Study Questions: A Nanobody Against a DUF2703 Domain-Containing Protein

The target is a DUF2703 domain-containing protein from Bacteria.

Target sequence: MRLEIVWQRLTVGGGTCERCGDTGRSVREAAAELDRQLAPRGIAVRLEEKAVAPFAVAESNRVFLNGRALEDILGAEVLMNGCPSCGELLGAATDCRALRLEGRVYEALPAEFIVRAGLAEAERILAGR

Starting nanobody, numbered straight along the chain: QVQLVESGGGLVQPGGSLRLSCAASGFTISKYIMSWVRQAPGEGFEWVSSIYQRVEITDGDSAKGRFTTSRDDAKNTLYLQMSNLQPEDTGVYYCATLPPSRPSGEYDSWGQGTQVTVSS

Modelled complex:
Amino acid sequence: MRLEIVWQRLTVGGGTCERCGDTGRSVREAAAELDRQLAPRGIAVRLEEKAVAPFAVAESNRVFLNGRALEDILGAEVLMNGCPSCGELLGAATDCRALRLEGRVYEALPAEFIVRAGLAEAERILAGR
Amino acid sequence: QVQLVESGGGLVQPGGSLRLSCAASGFTISKYIMSWVRQAPGEGFEWVSSIYQRVEITDGDSAKGRFTTSRDDAKNTLYLQMSNLQPEDTGVYYCATLPPSRPSGEYDSWGQGTQVTVSS
Repeated sequence: MRLEIVWQRLTVGGGTCERCGDTGRSVREAAAELDRQLAPRGIAVRLEEKAVAPFAVAESNRVFLNGRALEDILGAEVLMNGCPSCGELLGAATDCRALRLEGRVYEALPAEFIVRAGLAEAERILAGR
Repeated sequence: QVQLVESGGGLVQPGGSLRLSCAASGFTISKYIMSWVRQAPGEGFEWVSSIYQRVEITDGDSAKGRFTTSRDDAKNTLYLQMSNLQPEDTGVYYCATLPPSRPSGEYDSWGQGTQVTVSS
């Protein structure tokens, strides 16, 4: 059994925006924590970090767990707001994804939410066997 | 003090397999993001895969399903198992370190590399 975490983010010239950089740190820490908790339960954790091209900047900074979007697992609202660091990378005013969850807006995803989504997906997997 | 020494490269026919090793000394690999990076002739560096603690990290597109990254903490050694090798996999393979607190980008340390050549 496997928990496959996919994090996709805008990549321009080997760099990414500040939101995505912060989320990347969160994703790596969350993946390690999920592995620690789930490996004893027979679930292997894998992380895929995908680049998205500039034309797909609206899909940047998304996280999927076994193909399910993190926002759908957690019931978070997606919104777009101004993103100066992506604007610098792309040379134009740019809006980027943010999530509203529990009354707060997060431009970078905290590791806590990624862990929560991963544990919810893991329980779904374990219930179905 | 910090050293990374790659080995296991060589000449192999298309469809073949190789296992690369990266022996680390002067630091503990489990505390870093350990990466495999390759450079084809006349090309820039291409990230192949990473591992943080026990979690393998890939880009999903390159070498998908053909390469596996692992580590042995007792030997302080990083591995890249490559299967079904193709000519486009030819290049010099390096291991490199990145502290987990750093965003992606510049690696702290690099090995000297090991040559992989896939040719008929």

All structures and binding effects here are computed estimates, and only experiments could confirm them.

Trial 1 takes the starting design as the incumbent. Does the variant with Q53K in CDR2 and S101D and R102K in CDR3 bind the target more tightly than the incumbent does?

Prediction: No, just about as tightly, so the starting design remains the incumbent. Binder residue 53 rests against the target's helix residue A32 as glutamine and still does as lysine. Residues 101 and 102 lie only loosely near the target's R25 and R28, before and after. Binder R54 gains some packing on the target's D35. The likely reason for so little change is that the swapped side chains make few firm contacts in either form.

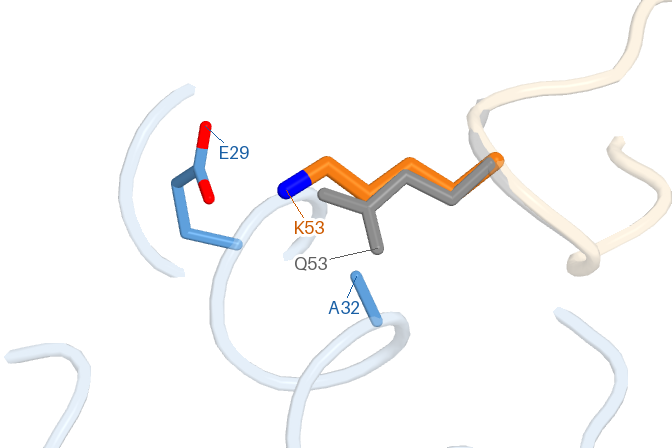
Close-up of Q53K near target residues E29 and A32, with the old side chain in gray, the new one in orange and the target's residues in blue. Dashes in these pictures mark polar contacts in a single prediction; the text follows the consensus of the predictions, so the two can differ.

Trial 2 swaps three CDR3 residues: P100V, S101G and P103E. Explain whether this variant gains or loses affinity for the target compared with the incumbent.

Prediction: It gains affinity, and all three swaps carry forward into a new incumbent. Before, these positions only graze the target's helix around R25, R28 and E29. Now V100 packs on R28 and E29, and its backbone hydrogen-bonds to R28. E103 forms a salt bridge with the target's R9 and packs on T16, while G101 stays in loose contact. The new pairing of opposite charges probably helps, but the trial cannot divide the credit among the three swaps.

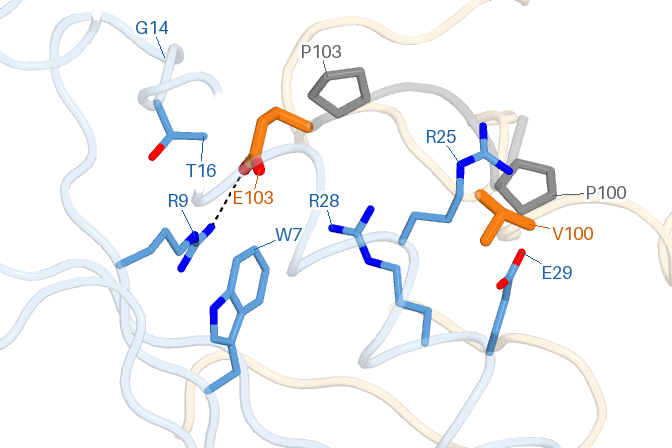
Close-up of P100V and P103E, with the old binder laid onto the new pose, near target residues R9, T16, R28 and E29.

Trial 3 makes a single CDR2 swap, I57Y. How is the incumbent's binding affected?

Prediction: Negatively, and by a large margin, so I57 stays. In the incumbent, I57 packs on the target's strand residues L47 and E49. With tyrosine there, the model finds no dependable placement for the binder, so there are no new contacts to interpret. One plausible inference is that the spot suits a compact, greasy side chain better than a larger ring carrying a polar group.

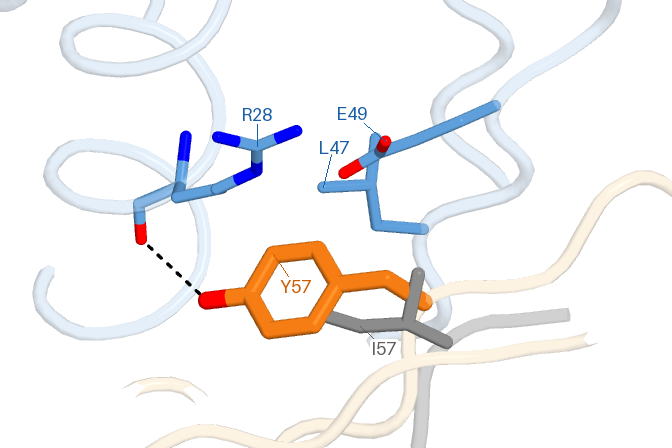
Close-up of I57Y near target residues R28, L47 and E49.

Trial 4 combines Y52F and E56W in CDR2 with G101H in CDR3. Does this set of swaps hurt the incumbent's binding?

Prediction: Yes, it hurts binding badly, and the incumbent stands. Y52 packs on the target's R28, E29 and A32 and hydrogen-bonds to E29; F52 keeps only the packing on R28. E56 has a salt bridge with the target's R46; W56 merely packs there, though its backbone pairing with L47 survives. H101 has no steady contact, and V55 and V100 lose some of their packing. Losing polar and charged partners probably contributes, but the three swaps cannot be judged separately.

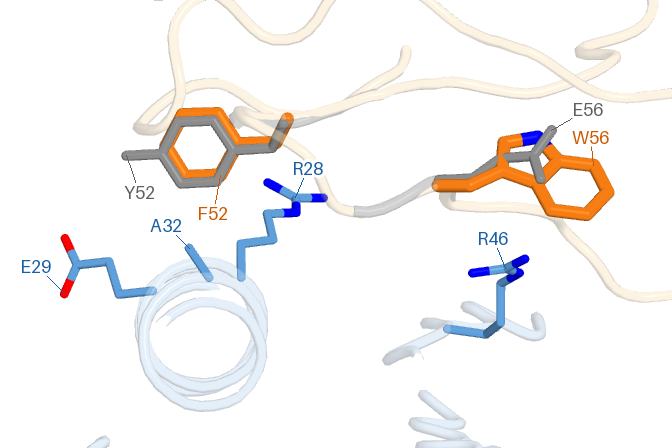
Close-up of Y52F and E56W near target residues R28, E29, A32 and R46.

Trial 5 swaps one CDR2 residue, T58K. Tighter or looser binding than the incumbent?

Prediction: Much looser, so T58 is kept. The backbone of residue 58 hydrogen-bonds with the backbones of the target's L47 and E49, and it still does so with lysine. Elsewhere, G60 gains a backbone hydrogen bond to E48, and V100 packs on R25. The new side chain, however, brings a positive charge close to the target's R46, which is also positive. That repulsion is a reasonable explanation for the loss.

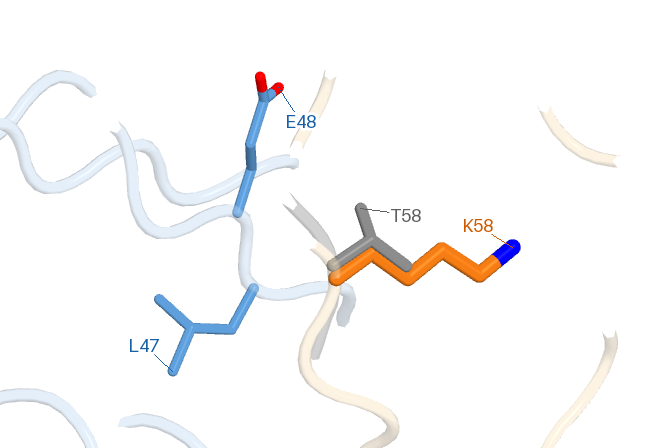
Close-up of T58K near target residues L47 and E48.

Trial 6 returns to the same position with T58V. Does this variant bind the target more tightly than the incumbent does?

Prediction: No, less tightly, though the drop is smaller than with lysine. The incumbent is unchanged. V58 keeps the backbone pairing with the target's L47 and E49 and adds packing on E48, while G60 again gains a backbone hydrogen bond to E48. On paper these are gains, so the contacts do not explain the weaker result.

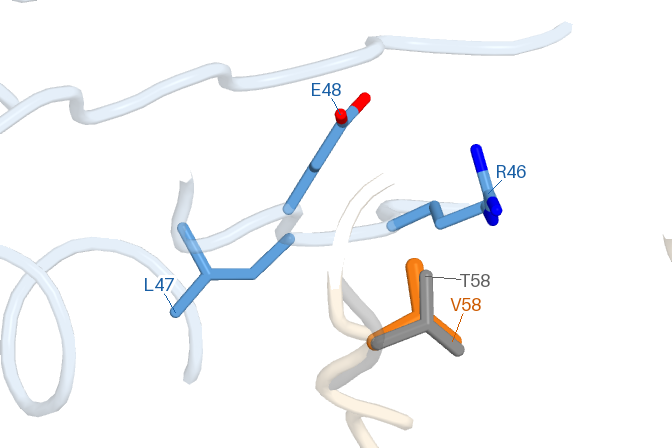
Close-up of T58V near target residues R46, L47 and E48.

Trial 7 joins T58H and D59Q in CDR2 with V100G in CDR3. Explain whether the variant gains or loses affinity compared with the incumbent.

Prediction: It loses a great deal of affinity, and none of the swaps is kept. The binder shifts on the target. Residue 58 keeps its backbone pairing with L47 and E49, and residue 59 remains a loose neighbor of the strand. In CDR3, G100 loses both the packing on R28 and E29 and the backbone hydrogen bond to R28 that V100 had. R102 loses its own backbone bond to R28, and E103 its salt bridge with R9. Glycine has no side chain to pack, which may contribute, but the swaps are not separated here.

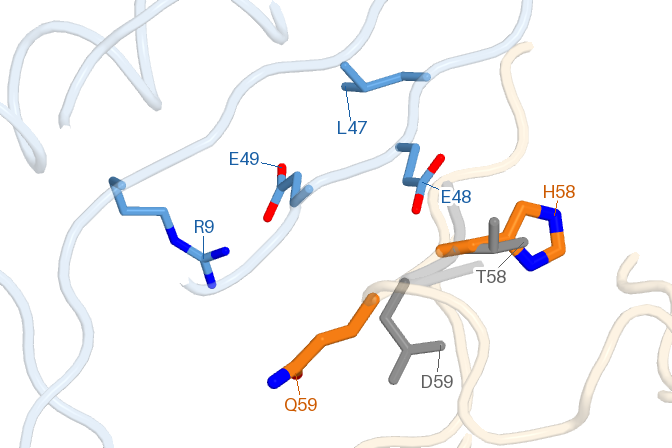
Close-up of T58H and D59Q near target residues R9, L47, E48 and E49.

Trial 8 combines R54P and I57A in CDR2 with G101A in CDR3. How is the incumbent's binding affected?

Prediction: Very negatively, and the incumbent stays as it was. Before the swaps, R54 lies lightly against the target's D35, I57 packs on L47 and E49, and G101 sits loosely by G21, R25 and R28. Afterward the model gives no reliable placement, so the new contacts cannot be read. Alanine's smaller greasy surface at 57 may be part of the problem, but the trial does not isolate it.

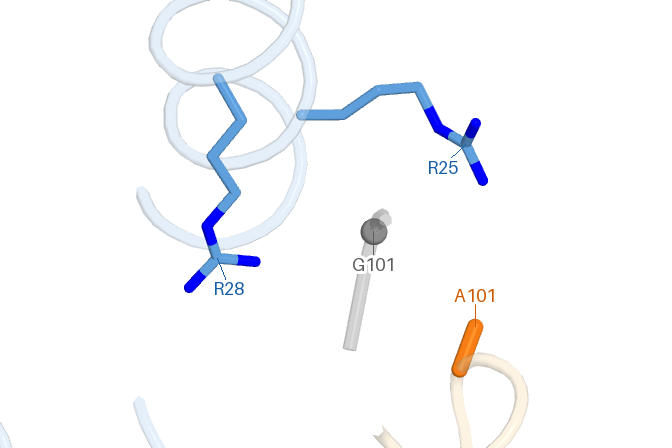
Close-up of G101A, with the variant laid onto the earlier design's pose, near target residues R25 and R28.

Trial 9 combines I57T in CDR2 with G101D and E103R in CDR3. Does this hurt the incumbent's binding?

Prediction: Yes, severely, and all three swaps are dropped. I57 had packed on the target's L47 and E49, G101 had sat loosely near R25 and R28, and E103 had paired with R9 while packing on T16. Again no trustworthy pose emerges. E103R would replace an attraction to the target's R9 with two like charges, a likely handicap, although the blame cannot be assigned among the three.

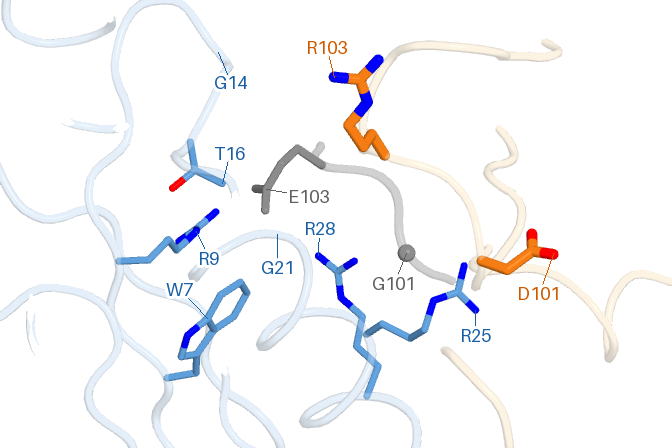
Close-up of G101D and E103R, with the variant laid onto the earlier design's pose, near target residues R9, T16, R25 and R28.

Trial 10 tests D59G alone, in CDR2. Tighter or looser binding than the incumbent?

Prediction: Neither, really, and D59 stays in the incumbent. Aspartate touches the target's E48, E49 and K50 only lightly, and glycine does the same. The side chain at 59 probably contributes little, so removing it costs little.

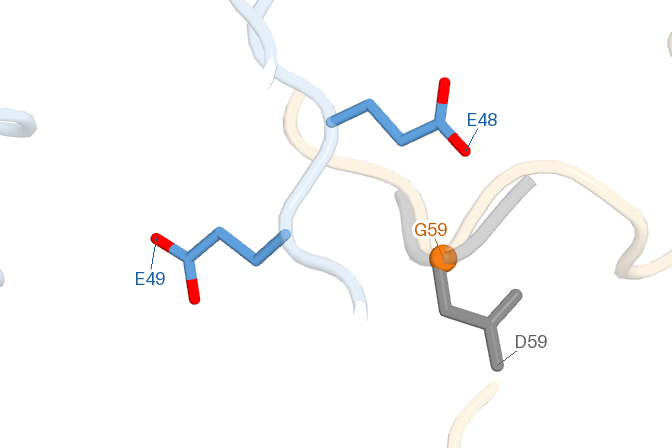
Close-up of D59G near target residues E48 and E49.

Trial 11 moves to CDR1 with I33Y. Does this variant bind the target more tightly than the incumbent does?

Prediction: No, less tightly, so I33 is retained. Both isoleucine and tyrosine pack on the target's R28. With tyrosine, V100 gains packing on R25, but V55 in CDR2 loses its packing on V45. The bulkier ring may disturb the neighboring fit, though the contacts give only a modest hint of this.

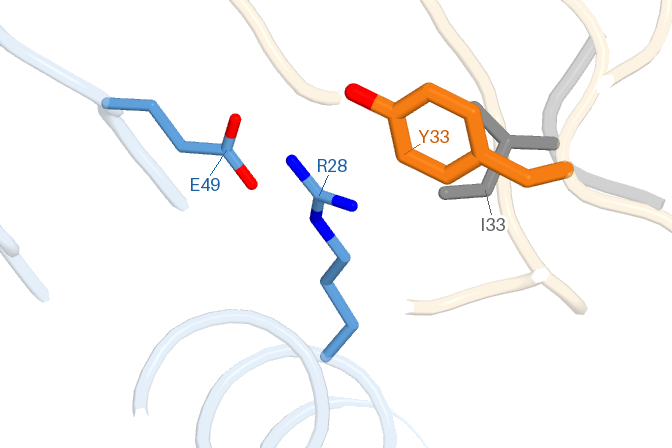
Close-up of I33Y near target residues R28 and E49.

Trial 12 combines V55P and I57A in CDR2 with G101W in CDR3. Explain whether the variant gains or loses affinity compared with the incumbent.

Prediction: It loses affinity heavily, and the incumbent is untouched. V55 had packed on the target's A31, D35, V45 and R46, and I57 on L47 and E49, while G101 had made only light contact. No dependable pose remains to compare. Trimming greasy surface at 57 may matter, but the large tryptophan and the proline arrive at the same time.

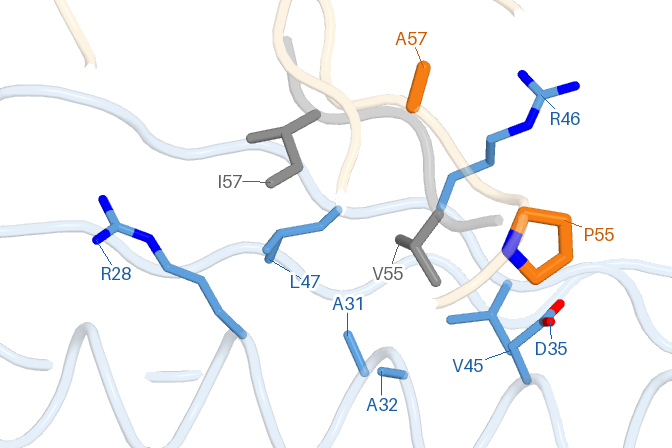
Close-up of V55P and I57A, with the variant laid onto the earlier design's pose, near target residues A31, D35, V45, R46 and L47.

Trial 13 makes a small CDR3 swap, V100I. How is the incumbent's binding affected?

Prediction: It isn't, really, and V100 stays. Isoleucine keeps valine's packing on the target's R28 and E29 and the backbone hydrogen bond to R28, and adds packing on R25. The two side chains are both greasy and close in size, which probably explains the near tie.

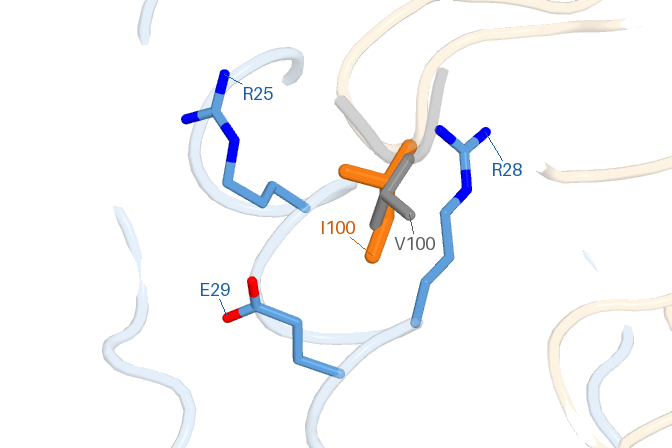
Close-up of V100I near target residues R25, R28 and E29.

Trial 14 tests T58H by itself, in CDR2. Does it hurt the incumbent's binding?

Prediction: Yes, it hurts binding, though less than the three-swap set that included it in trial 7. T58 remains in the incumbent. H58 keeps the backbone pairing with the target's L47 and E49, adds a hydrogen bond to R46 and packs on E48. The contacts look richer, so they do not explain the loss.

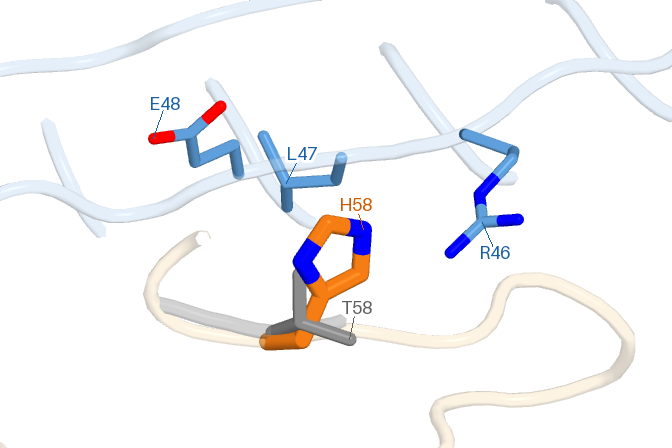
Close-up of T58H near target residues R46, L47 and E48.

Trial 15 swaps one residue near the end of CDR3, S104I. Tighter or looser binding than the incumbent?

Prediction: Tighter, and S104I is carried forward. Serine only brushes the target's G14; isoleucine lightly reaches G14, R28 and E49. Binder R54 also gains packing on D35. A larger greasy side chain probably covers more of the target's surface, though the contacts are light and explain the gain only in part.

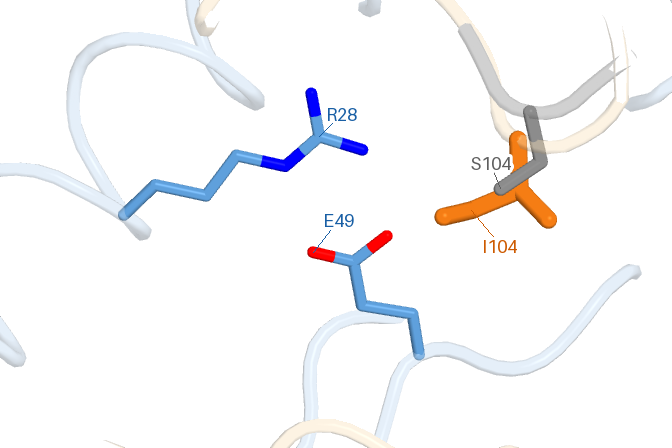
Close-up of S104I near target residues R28 and E49.

The overall best is therefore the starting design plus P100V, S101G, P103E and S104I, and it is predicted to bind far better than the start.

Final sequence: QVQLVESGGGLVQPGGSLRLSCAASGFTISKYIMSWVRQAPGEGFEWVSSIYQRVEITDGDSAKGRFTTSRDDAKNTLYLQMSNLQPEDTGVYYCATLPVGREIGEYDSWGQGTQVTVSS

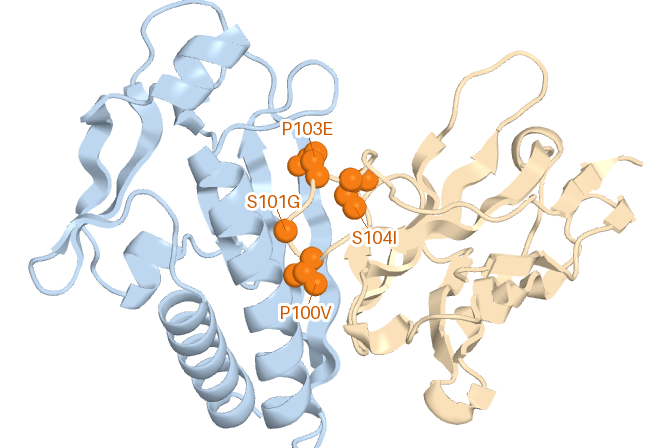
The whole final complex, with the target in pale blue, the binder in pale orange and the side chains that differ from the start as orange spheres.

What does this target want from a binder? The predictions favor a CDR2 that lies along the target's strand and helix. Y52 packs on R28, E29 and A32 and hydrogen-bonds to E29, R54 pairs with D35, V55 packs between helix and strand, and E56 pairs with R46. At 57 they favor isoleucine: tyrosine alone fares far worse, and the sets containing alanine or threonine also fail, though those are less clear evidence. At 58 they favor threonine over valine, histidine and especially lysine, whose charge sits near R46. In CDR1, I33 is preferred to tyrosine against R28.

In CDR3, the predictions favor a medium-sized greasy residue at 100, where valine and isoleucine do equally well, and a greasy one at 104. A negative residue at 103 suits the target's R9, though its benefit was never isolated. Position 59 tolerates glycine, and 53 tolerates lysine, at least alongside two CDR3 swaps. The main things to avoid are positive charge facing R46 or R9 and changes to I57. Extra contacts alone are no guarantee, as position 58 shows.